Student: How can a small helical binder cover the greasy helices of this ROK family protein from Clostridium sp. AM58-1XD while satisfying the polar groups beside them?

Target: MRMIGSSGLVSAYRHSYRATGQPSPTKILSCTGLSISSFSDYFKYPCRFIHDAECAAMTDLWQNPDLENSVYLSIGKHLGSTVIIGGDFHTGDSGKSGIIEHMILVPGGRPCYCGKKGCVESYCSLTALLEGRDTLDGFFMQKRAGSPEYEKRFHEFLDHLADAVHNVRMVIDIPVILGGPLSPYLEPQDFDYLASSVKSQEILPLSDKQIRQGSKLPHMISVGAALPYVREFLASI

Starting binder: MSRVDILLELLELLYFILKAMGEDRLAEDTEEAIEEFMEEDLSFEDALDIVKDVMEDIVDNVSEKYREFIKYIYDRYMEAVNR

Structure prediction before any mutation:
């Protein structure tokens, strides 16, 4: 059985690379990671673009199939999101379903790189948390050391995140997964805080499984981009 | 990315490959290596030693049909480490 060359768009996988094949700055940077370039060179076909949140979600789904119905938030430098239904990425008719990072959270609020004001991105990304003043590790070292400033900044971040989670849950009542680069820094008390903040806004009780932690692996996006190729290769030999 | 981070990404990729192959013991050993990278402040020399030990175990114990592919992956990561 031969590997598919430049036409090796992975039709055997449950999500379509064609739906994510349109270039974007985020997709281009993420999909050219070391893991995916290793596979694309081996298979002798071009690297395909995959959305960052889908790459992160693929890593988590690979290990945990009970996430087959979830909203995945990849919280990194920029917020990425995808909706997973029946184990497939739900992209909608034009491939634009599940773009939670550009929902308006605070009308007239902070500017977003997309040109609008008040997007979830502007409040719930690591760019928003770190404010160009801190590294990710440095931020959490200060918070764990008990700095009142850092604790306040993190609770404000979590309050906005809780608002975003609440709004998503009013549209689609399935678990929300907090993944991506922020995930390793989240502690059980952060989930208690989030659950309490979301519950205070909802007309129905939130179960303890509605906000979950994603993978803590540091390179989950780069590795996740390669996993469809791993599956195809292993099926071919 | 630091050289240690490149090695850590390699271990992460190998872990998922081994799981997909049904090589549960090798995947568990690789996961232990990943945990050490995440919990320790490893020197490049120590990190490389761990990766080489993991690779020797994998090469010695996987079916021959997978060895060329696994070695290719390793060599690609070593090229990145040496840049």
């Amino acid at each position: 059985m031969r590997m598919i060359g430049s036409s090796g768009l992975v039709s055997a996988y449950r999500h379509s690379y064609r739906a994510t094949g349109q270039p974007s700055p985020t997709k281009i940077l993420s999909c050219t990671g070391l893991s995916i370039s290793s596979f694309s060179d081996y298979f002798k076909y071009p690297c395909r673009f995959i959305h960052d949140a889908e790459c992160a979600a693929m890593t988590d789904l690979w290990q945990n199939p009970d996430l087959e119905n979830s909203v995945y938030l990849s919280i990194g430098k920029h917020l990425g999101s995808t909706v997973i239904i029946g184990g497939d990425f739900h992209t909608g008719d034009s491939g634009k379903s599940g773009i939670i990072e550009h929902m308006i959270l605070v009308p007239g609020g902070r500017p977003c790189y997309c040109g609008k004001k008040g997007c979830v991105e502007s409040y719930c990304s690591l760019t928003a948390l770190l404010e160009g003043r801190d590294t990710l590790d440095g931020f959490f070292m200060q918070k764990r050391a008990g700095s009142p400033e850092y604790e306040k900044r993190f609770h404000e971040f979590l309050d906005h995140l809780a608002d975003a989670v609440h709004n998503v849950r009013m549209v689609i009542d399935i678990p929300v997964i907090l993944g991506g680069p922020l995930s390793p820094y989240l502690e059980p008390q952060d989930f208690d805080y989030l659950a309490s903040s979301v519950k205070s806004q909802e007309i129905l009780p939130l179960s303890d499984k509605q906000i979950r932690q994603g993978s803590k692996l540091p390179h989950m996006i780069s590795v996740g981009a390669a996993l469809p190729y791993v599956r195809e290769f292993l099926a071919s030999i | 990315m630091s050289r240690v981070d490149i090695l850590l990404e390699l271990l992460e990729l190998l872990y998922f490959i081994l799981k997909a192959m049904g090589e549960d013991r090798l995947a568990e050993d690789t996961e232990e290596a990943i945990e050490e990278f995440m919990e320790e402040d490893l020197s490049f020399e120590d990190a490389l030693d761990i990766v080489k030990d993991v690779m020797e175990d994998i090469v010695d114990n996987v079916s021959e049909k997978y060895r060329e592919f696994i070695k290719y992956i390793y060599d690609r990561y070593m090229e990145a480490v040496n840049r």

Tutor: It has to match both shape and hydrogen bonding, since burying a polar group without a partner is costly. All structures and binding outcomes here are computed, not measured. Each candidate is compared with the template, the best design so far.

Student: Take E to A at position 12 with Y to L at position 15. Is predicted binding poorer, as my colleague suspects?

Tutor: Yes, far poorer, with no reliable pose. Both sit in the binder's first helix. E12 hydrogen bonds to the side chain and backbone of target loop residue H219, and Y15 to target Q63. Neither replacement side chain can make those bonds.

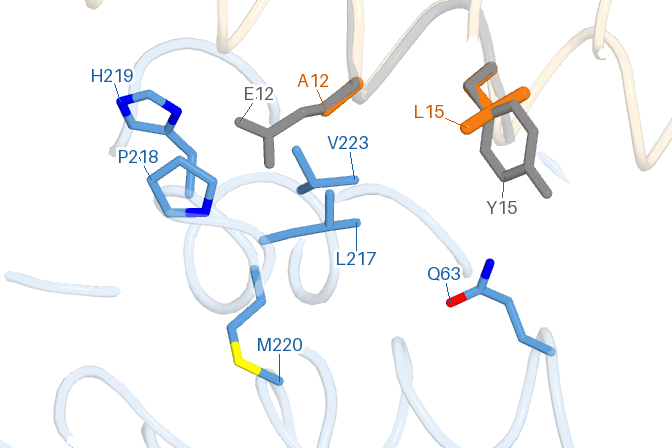
E to A at position 12 and Y to L at position 15, overlaid on the template's pose near target Q63 and H219, with old side chains gray, new ones orange and target residues blue. Throughout, dashed lines are the polar contacts of just the one model drawn; the text goes by what most predictions agree on, which may be fewer bonds.

Student: Tell me whether E to L at position 12 with F to Y at position 69 gains or loses predicted affinity.

Tutor: It loses heavily, and its placement is uncertain. Leucine offers bulk without glutamate's hydrogen bonds. F69, in the binder's fourth helix, lies against target F39, Y42 and F233, where an added hydroxyl might lack a partner. Either change could be responsible.

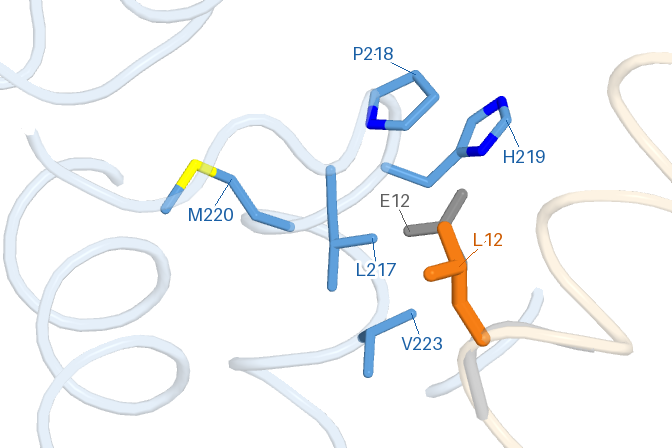
E to L at position 12, overlaid on the template's pose beside target L217, P218 and H219.

Student: Does D to E at position 5 with K to Q at position 19 improve predicted binding?

Tutor: Yes, and this becomes the template. Position 5 still only grazes target H219, while Q19 now brushes target W62 and Q63. Binder F69 picks up target P25, I28 and L234, though binder E9 loses a hydrogen bond to target S35. The changed residues' own faint contacts hardly explain the gain.

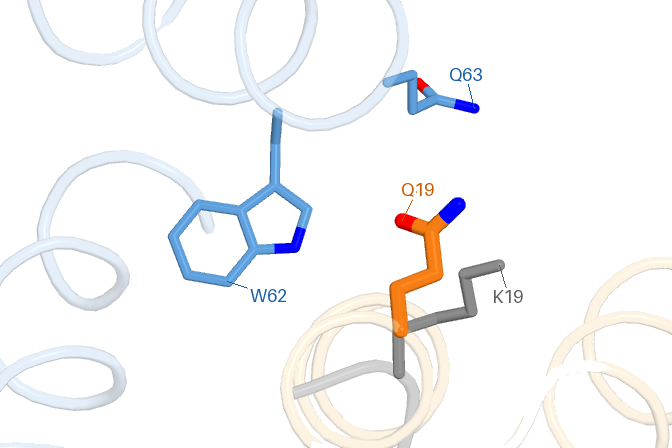
K to Q at position 19, with target W62 and Q63.

Student: Determine whether I to Y at position 34 with Y to I at position 72 retains, exceeds or falls short of the template's predicted binding.

Tutor: It falls far short, with no dependable pose. Binder I34, in the second helix, only skims target L217. Binder Y72 now rests on target P25, T26 and L29 and hydrogen bonds to T26. Losing its ring and hydroxyl may hurt, as may the bulk added at 34.

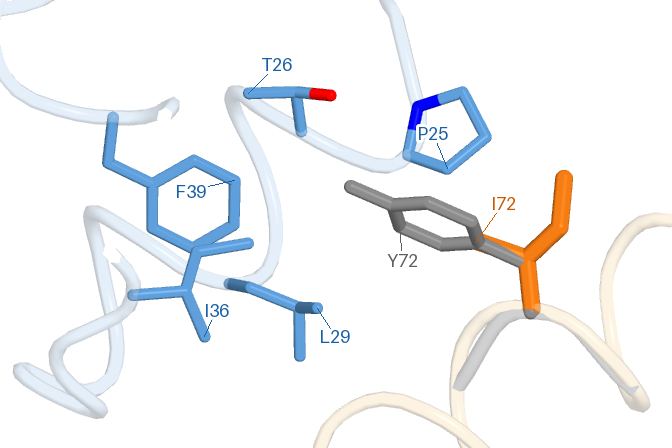
Y to I at position 72, overlaid on the template's pose near target P25, T26 and L29.

Student: State whether A to E at position 80 is predicted to be favourable or unfavourable.

Tutor: Unfavourable. Both side chains touch target L34, but the binder shifts, and its F69 and Y72 leave target P25. A carboxylate probably suits that leucine less than a methyl does.

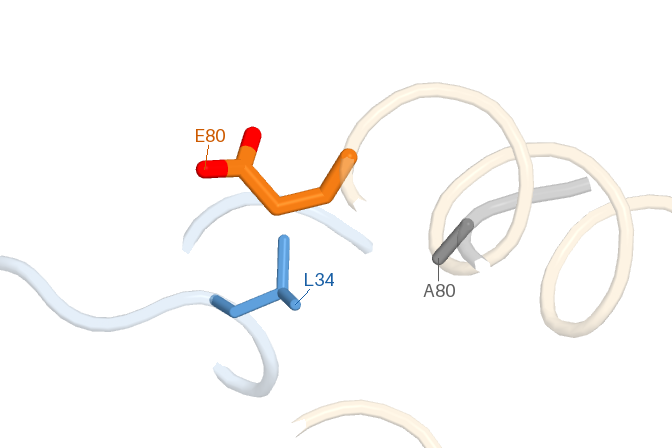
A to E at position 80, with target L34.

Student: Suppose we have E to A at position 12 and Y to F at position 77. Is the binder expected to be poorer?

Tutor: Yes, much poorer, with no trustworthy placement. Phenylalanine keeps the ring that binder Y77 lays on target L29 and L34, so I suspect the lost bonds to target H219, though this pair cannot prove it.

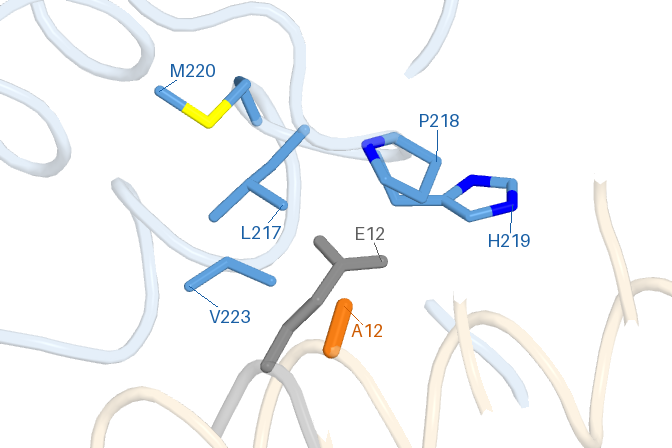
E to A at position 12, with target L217, P218 and H219.

Student: My colleague asks whether Y to M at position 15, alone, weakens predicted binding.

Tutor: It does. The hydrogen bond to target Q63 goes, and methionine only brushes Q63 and nearby L217. Binder E9 regains its bonding to target S35, but binder F69 loses its newer contacts. Tyrosine's reach and hydroxyl may help hold this pose.

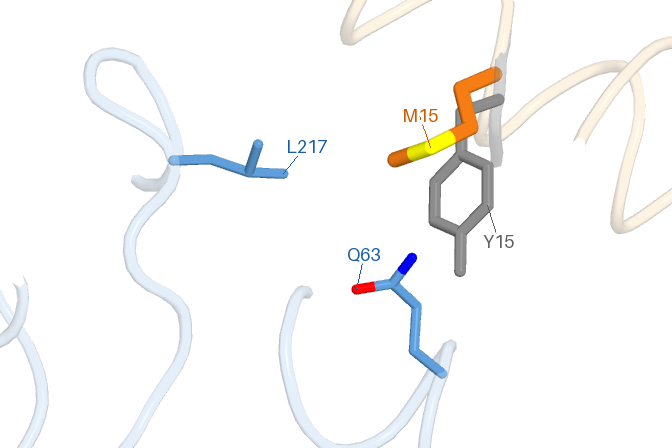
Y to M at position 15, with target Q63 and L217.

Student: Does predicted affinity rise or fall with Y to Q at position 15 and R to F at position 76?

Tutor: It falls sharply. Glutamine is polar but shorter than tyrosine, and fails to keep the bond to target Q63. Binder F76 keeps arginine's contact with target I36 but loses L29, and the pose moves. The two effects cannot be separated.

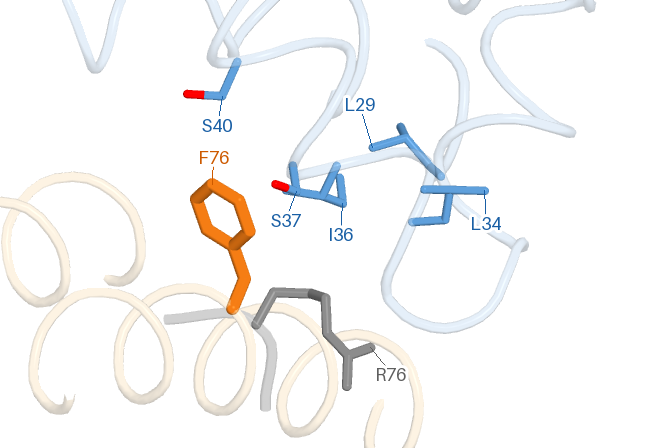
R to F at position 76, with target L29, L34 and I36.

Student: Does F to L at position 16 improve predicted binding?

Tutor: Yes, and it is carried forward. Leucine loses target T59 but still nestles among W62, Q63, L217, V223 and L227, keeping the backbone hydrogen bond to W62. The binder resettles, bringing its L13 and F69 onto target F39. Perhaps the smaller side chain seats the helix better. Binder Y15 loses its bond to Q63, so that bond appears dispensable in this pose.

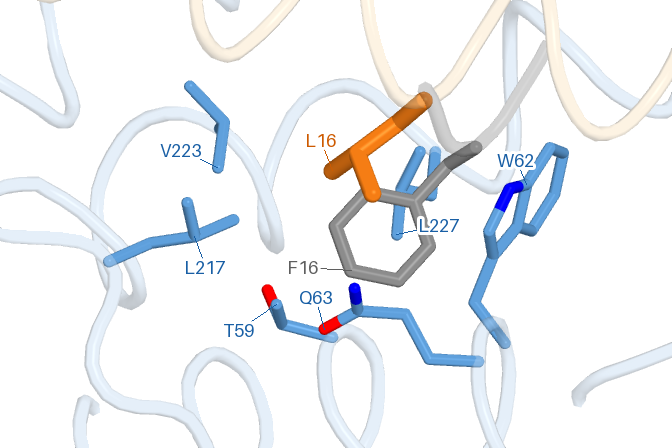
F to L at position 16, with target T59, W62, Q63, L217, V223 and L227.

Student: With L to I at position 8 and A to Y at position 20, is predicted binding retained, exceeded or reduced?

Tutor: Roughly retained, so the template stays. Binder I8 keeps target H219 but loses P218, while binder Y20 reaches beyond target W62 to L234. The pose shifts, drawing binder L13 off target F39 and V223. Gains and losses may cancel.

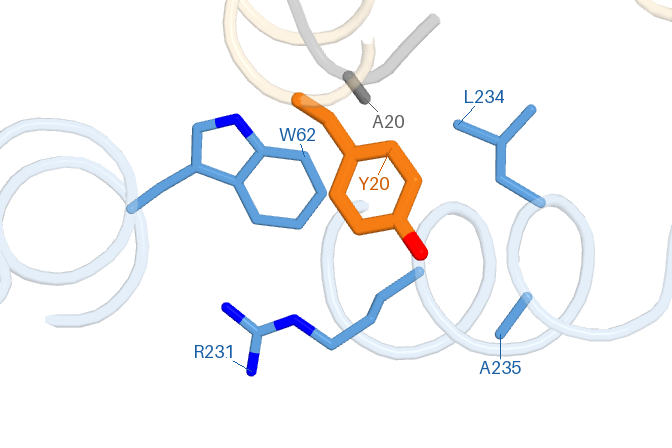
A to Y at position 20, with target W62 and L234.

Student: Is E to R at position 9 with F to L at position 69 favourable or unfavourable in the prediction?

Tutor: Strongly unfavourable, leaving no credible pose. Binder E9 bonds to target S35 and leans on H219; arginine reverses its charge and is longer. Leucine also removes the ring lying among target F39, Y42, F43 and F233. Either could be costly.

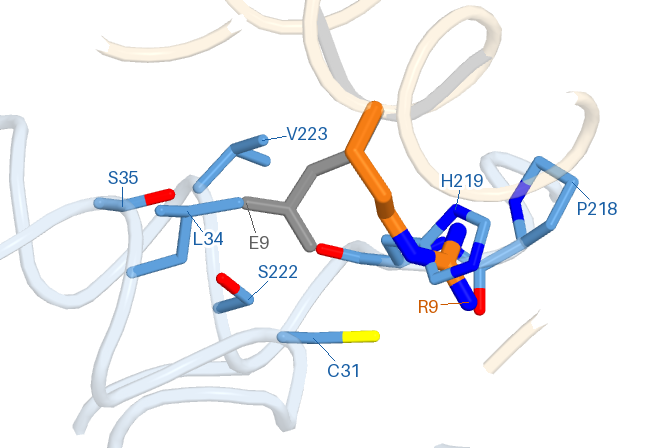
E to R at position 9, overlaid on the template's pose near target S35 and H219.

Student: Suppose A to G at position 20 and R to T at position 76 are present. Is predicted binding poorer?

Tutor: No, better, and both enter the template. Glycine gives up alanine's packing on target W62, only grazing it and L234. Threonine still touches target S38 but forfeits arginine's salt bridge to target D41. These losses do not explain the gain, though the salt bridge is evidently not required.

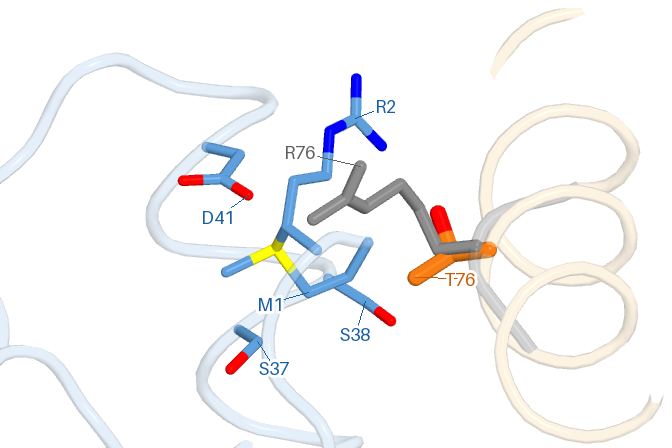
R to T at position 76, with target S38 and D41.

Student: Is my colleague's guess true, that E to I at position 9 with M to F at position 21 lowers predicted binding?

Tutor: Yes. Isoleucine touches target T32 and H219 but cannot hydrogen bond to S35. Binder F21 settles on target F233 and L234, where methionine only skimmed L234. The pose shifts, and binder Y66 and A80 lose target L234 and L34 respectively. The new packing apparently fails to compensate.

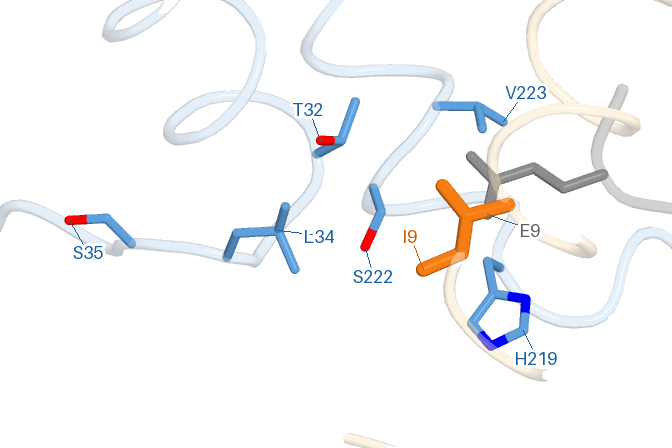
E to I at position 9, with target T32, S35 and H219.

Student: Tell me whether M to F at position 21 with E to R at position 36 gains or loses predicted affinity.

Tutor: It loses. The ring again meets target F233 and L234, while binder position 36 has no lasting target contact either way. The contacts leave this unexplained; the ring may fit awkwardly, or the charge reversal may disturb the binder's second helix.

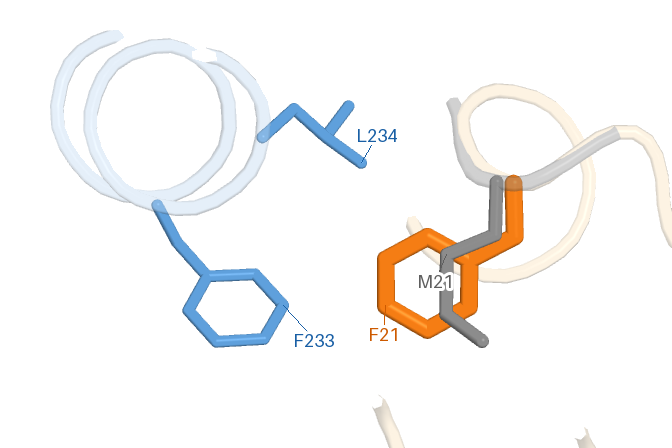
M to F at position 21, with target F233 and L234.

Student: Does E to G at position 12 with Y to H at position 66 improve predicted binding?

Tutor: No, it is far worse, and the pose is unresolved. Glycine removes the side chain that grips target H219 and can loosen a helix. Histidine is smaller and more polar than binder Y66, which covers target F233, L234 and I237.

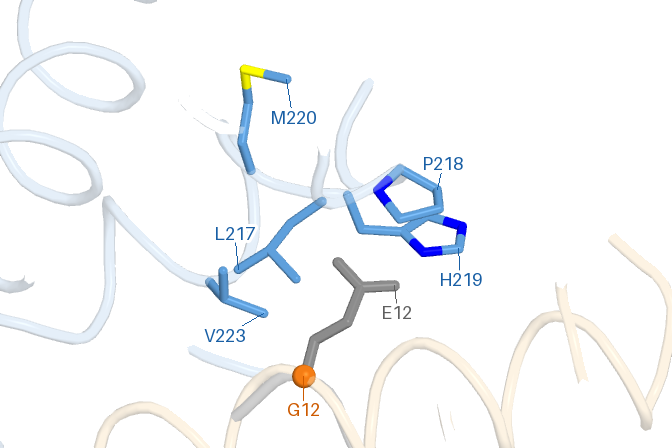
E to G at position 12, overlaid on the template's pose beside target L217, P218 and H219.

Student: Determine how E to L at position 12 with T to W at position 76 compares with the template's predicted binding.

Tutor: It falls far short, without a convincing pose. Leucine cannot bond to target H219, and tryptophan may crowd target S38, where the small threonine sits.

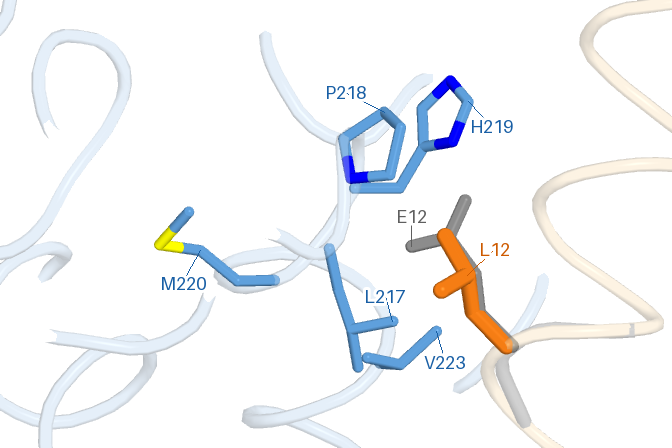
E to L at position 12, overlaid on the template's pose near target P218, H219 and M220.

Student: State whether E to L at position 12 with A to Y at position 80 is predicted to be favourable.

Tutor: It is strongly unfavourable, again with no reliable placement. Tyrosine may be too large beside target L34. But every candidate lacking binder E12 loses its pose, whatever the accompanying change, which implicates the glutamate even though it is never changed alone.

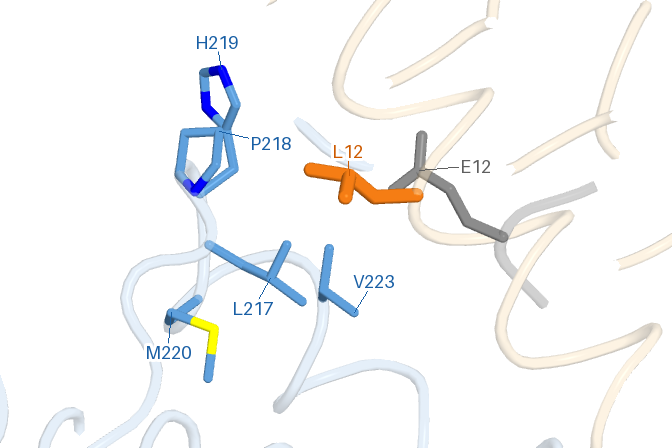
E to L at position 12, with target L217, P218 and H219.

Student: Which design is best overall?

Tutor: The one combining D to E at position 5, F to L at position 16, K to Q at position 19, A to G at position 20 and R to T at position 76. Its predicted binding is far better than the start's, and its modelled interface is confident.

Final binder: MSRVEILLELLELLYLILQGMGEDRLAEDTEEAIEEFMEEDLSFEDALDIVKDVMEDIVDNVSEKYREFIKYIYDTYMEAVNR

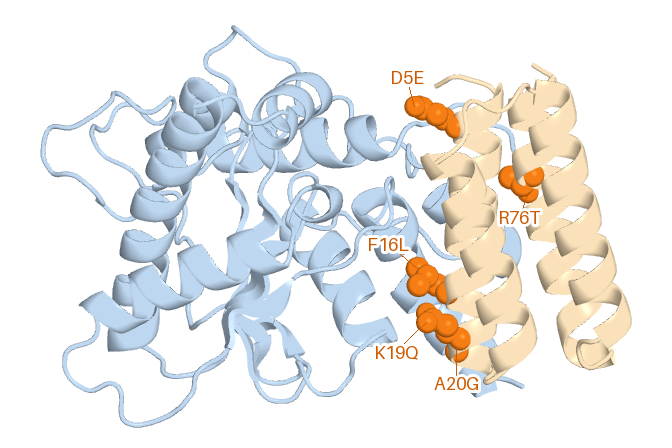
The whole final complex, with the target pale blue, the binder pale orange and side chains differing from the start as orange spheres.

Student: So what does this target want from a binder?

Tutor: The predictions favor polar anchors beside well-fitted hydrophobic packing. On the binder's first helix, that means E12 bonding to target H219, E9 bonding to target S35, and leucine rather than phenylalanine at 16, between target W62 and V223. Tyrosine beats methionine at 15, at least in the earlier pose.

On the fourth helix, the favored design keeps F69 in the target's aromatic cluster, Y66 over target L234, Y72 against target Y42 and Y77 bonding to target S35, with small residues at 76 and 80. Much of that support comes from paired changes, so it is tentative.

The predictions argue against removing either anchoring glutamate, placing a carboxylate at 80 beside target L34, or adding bulk merely to make more contacts.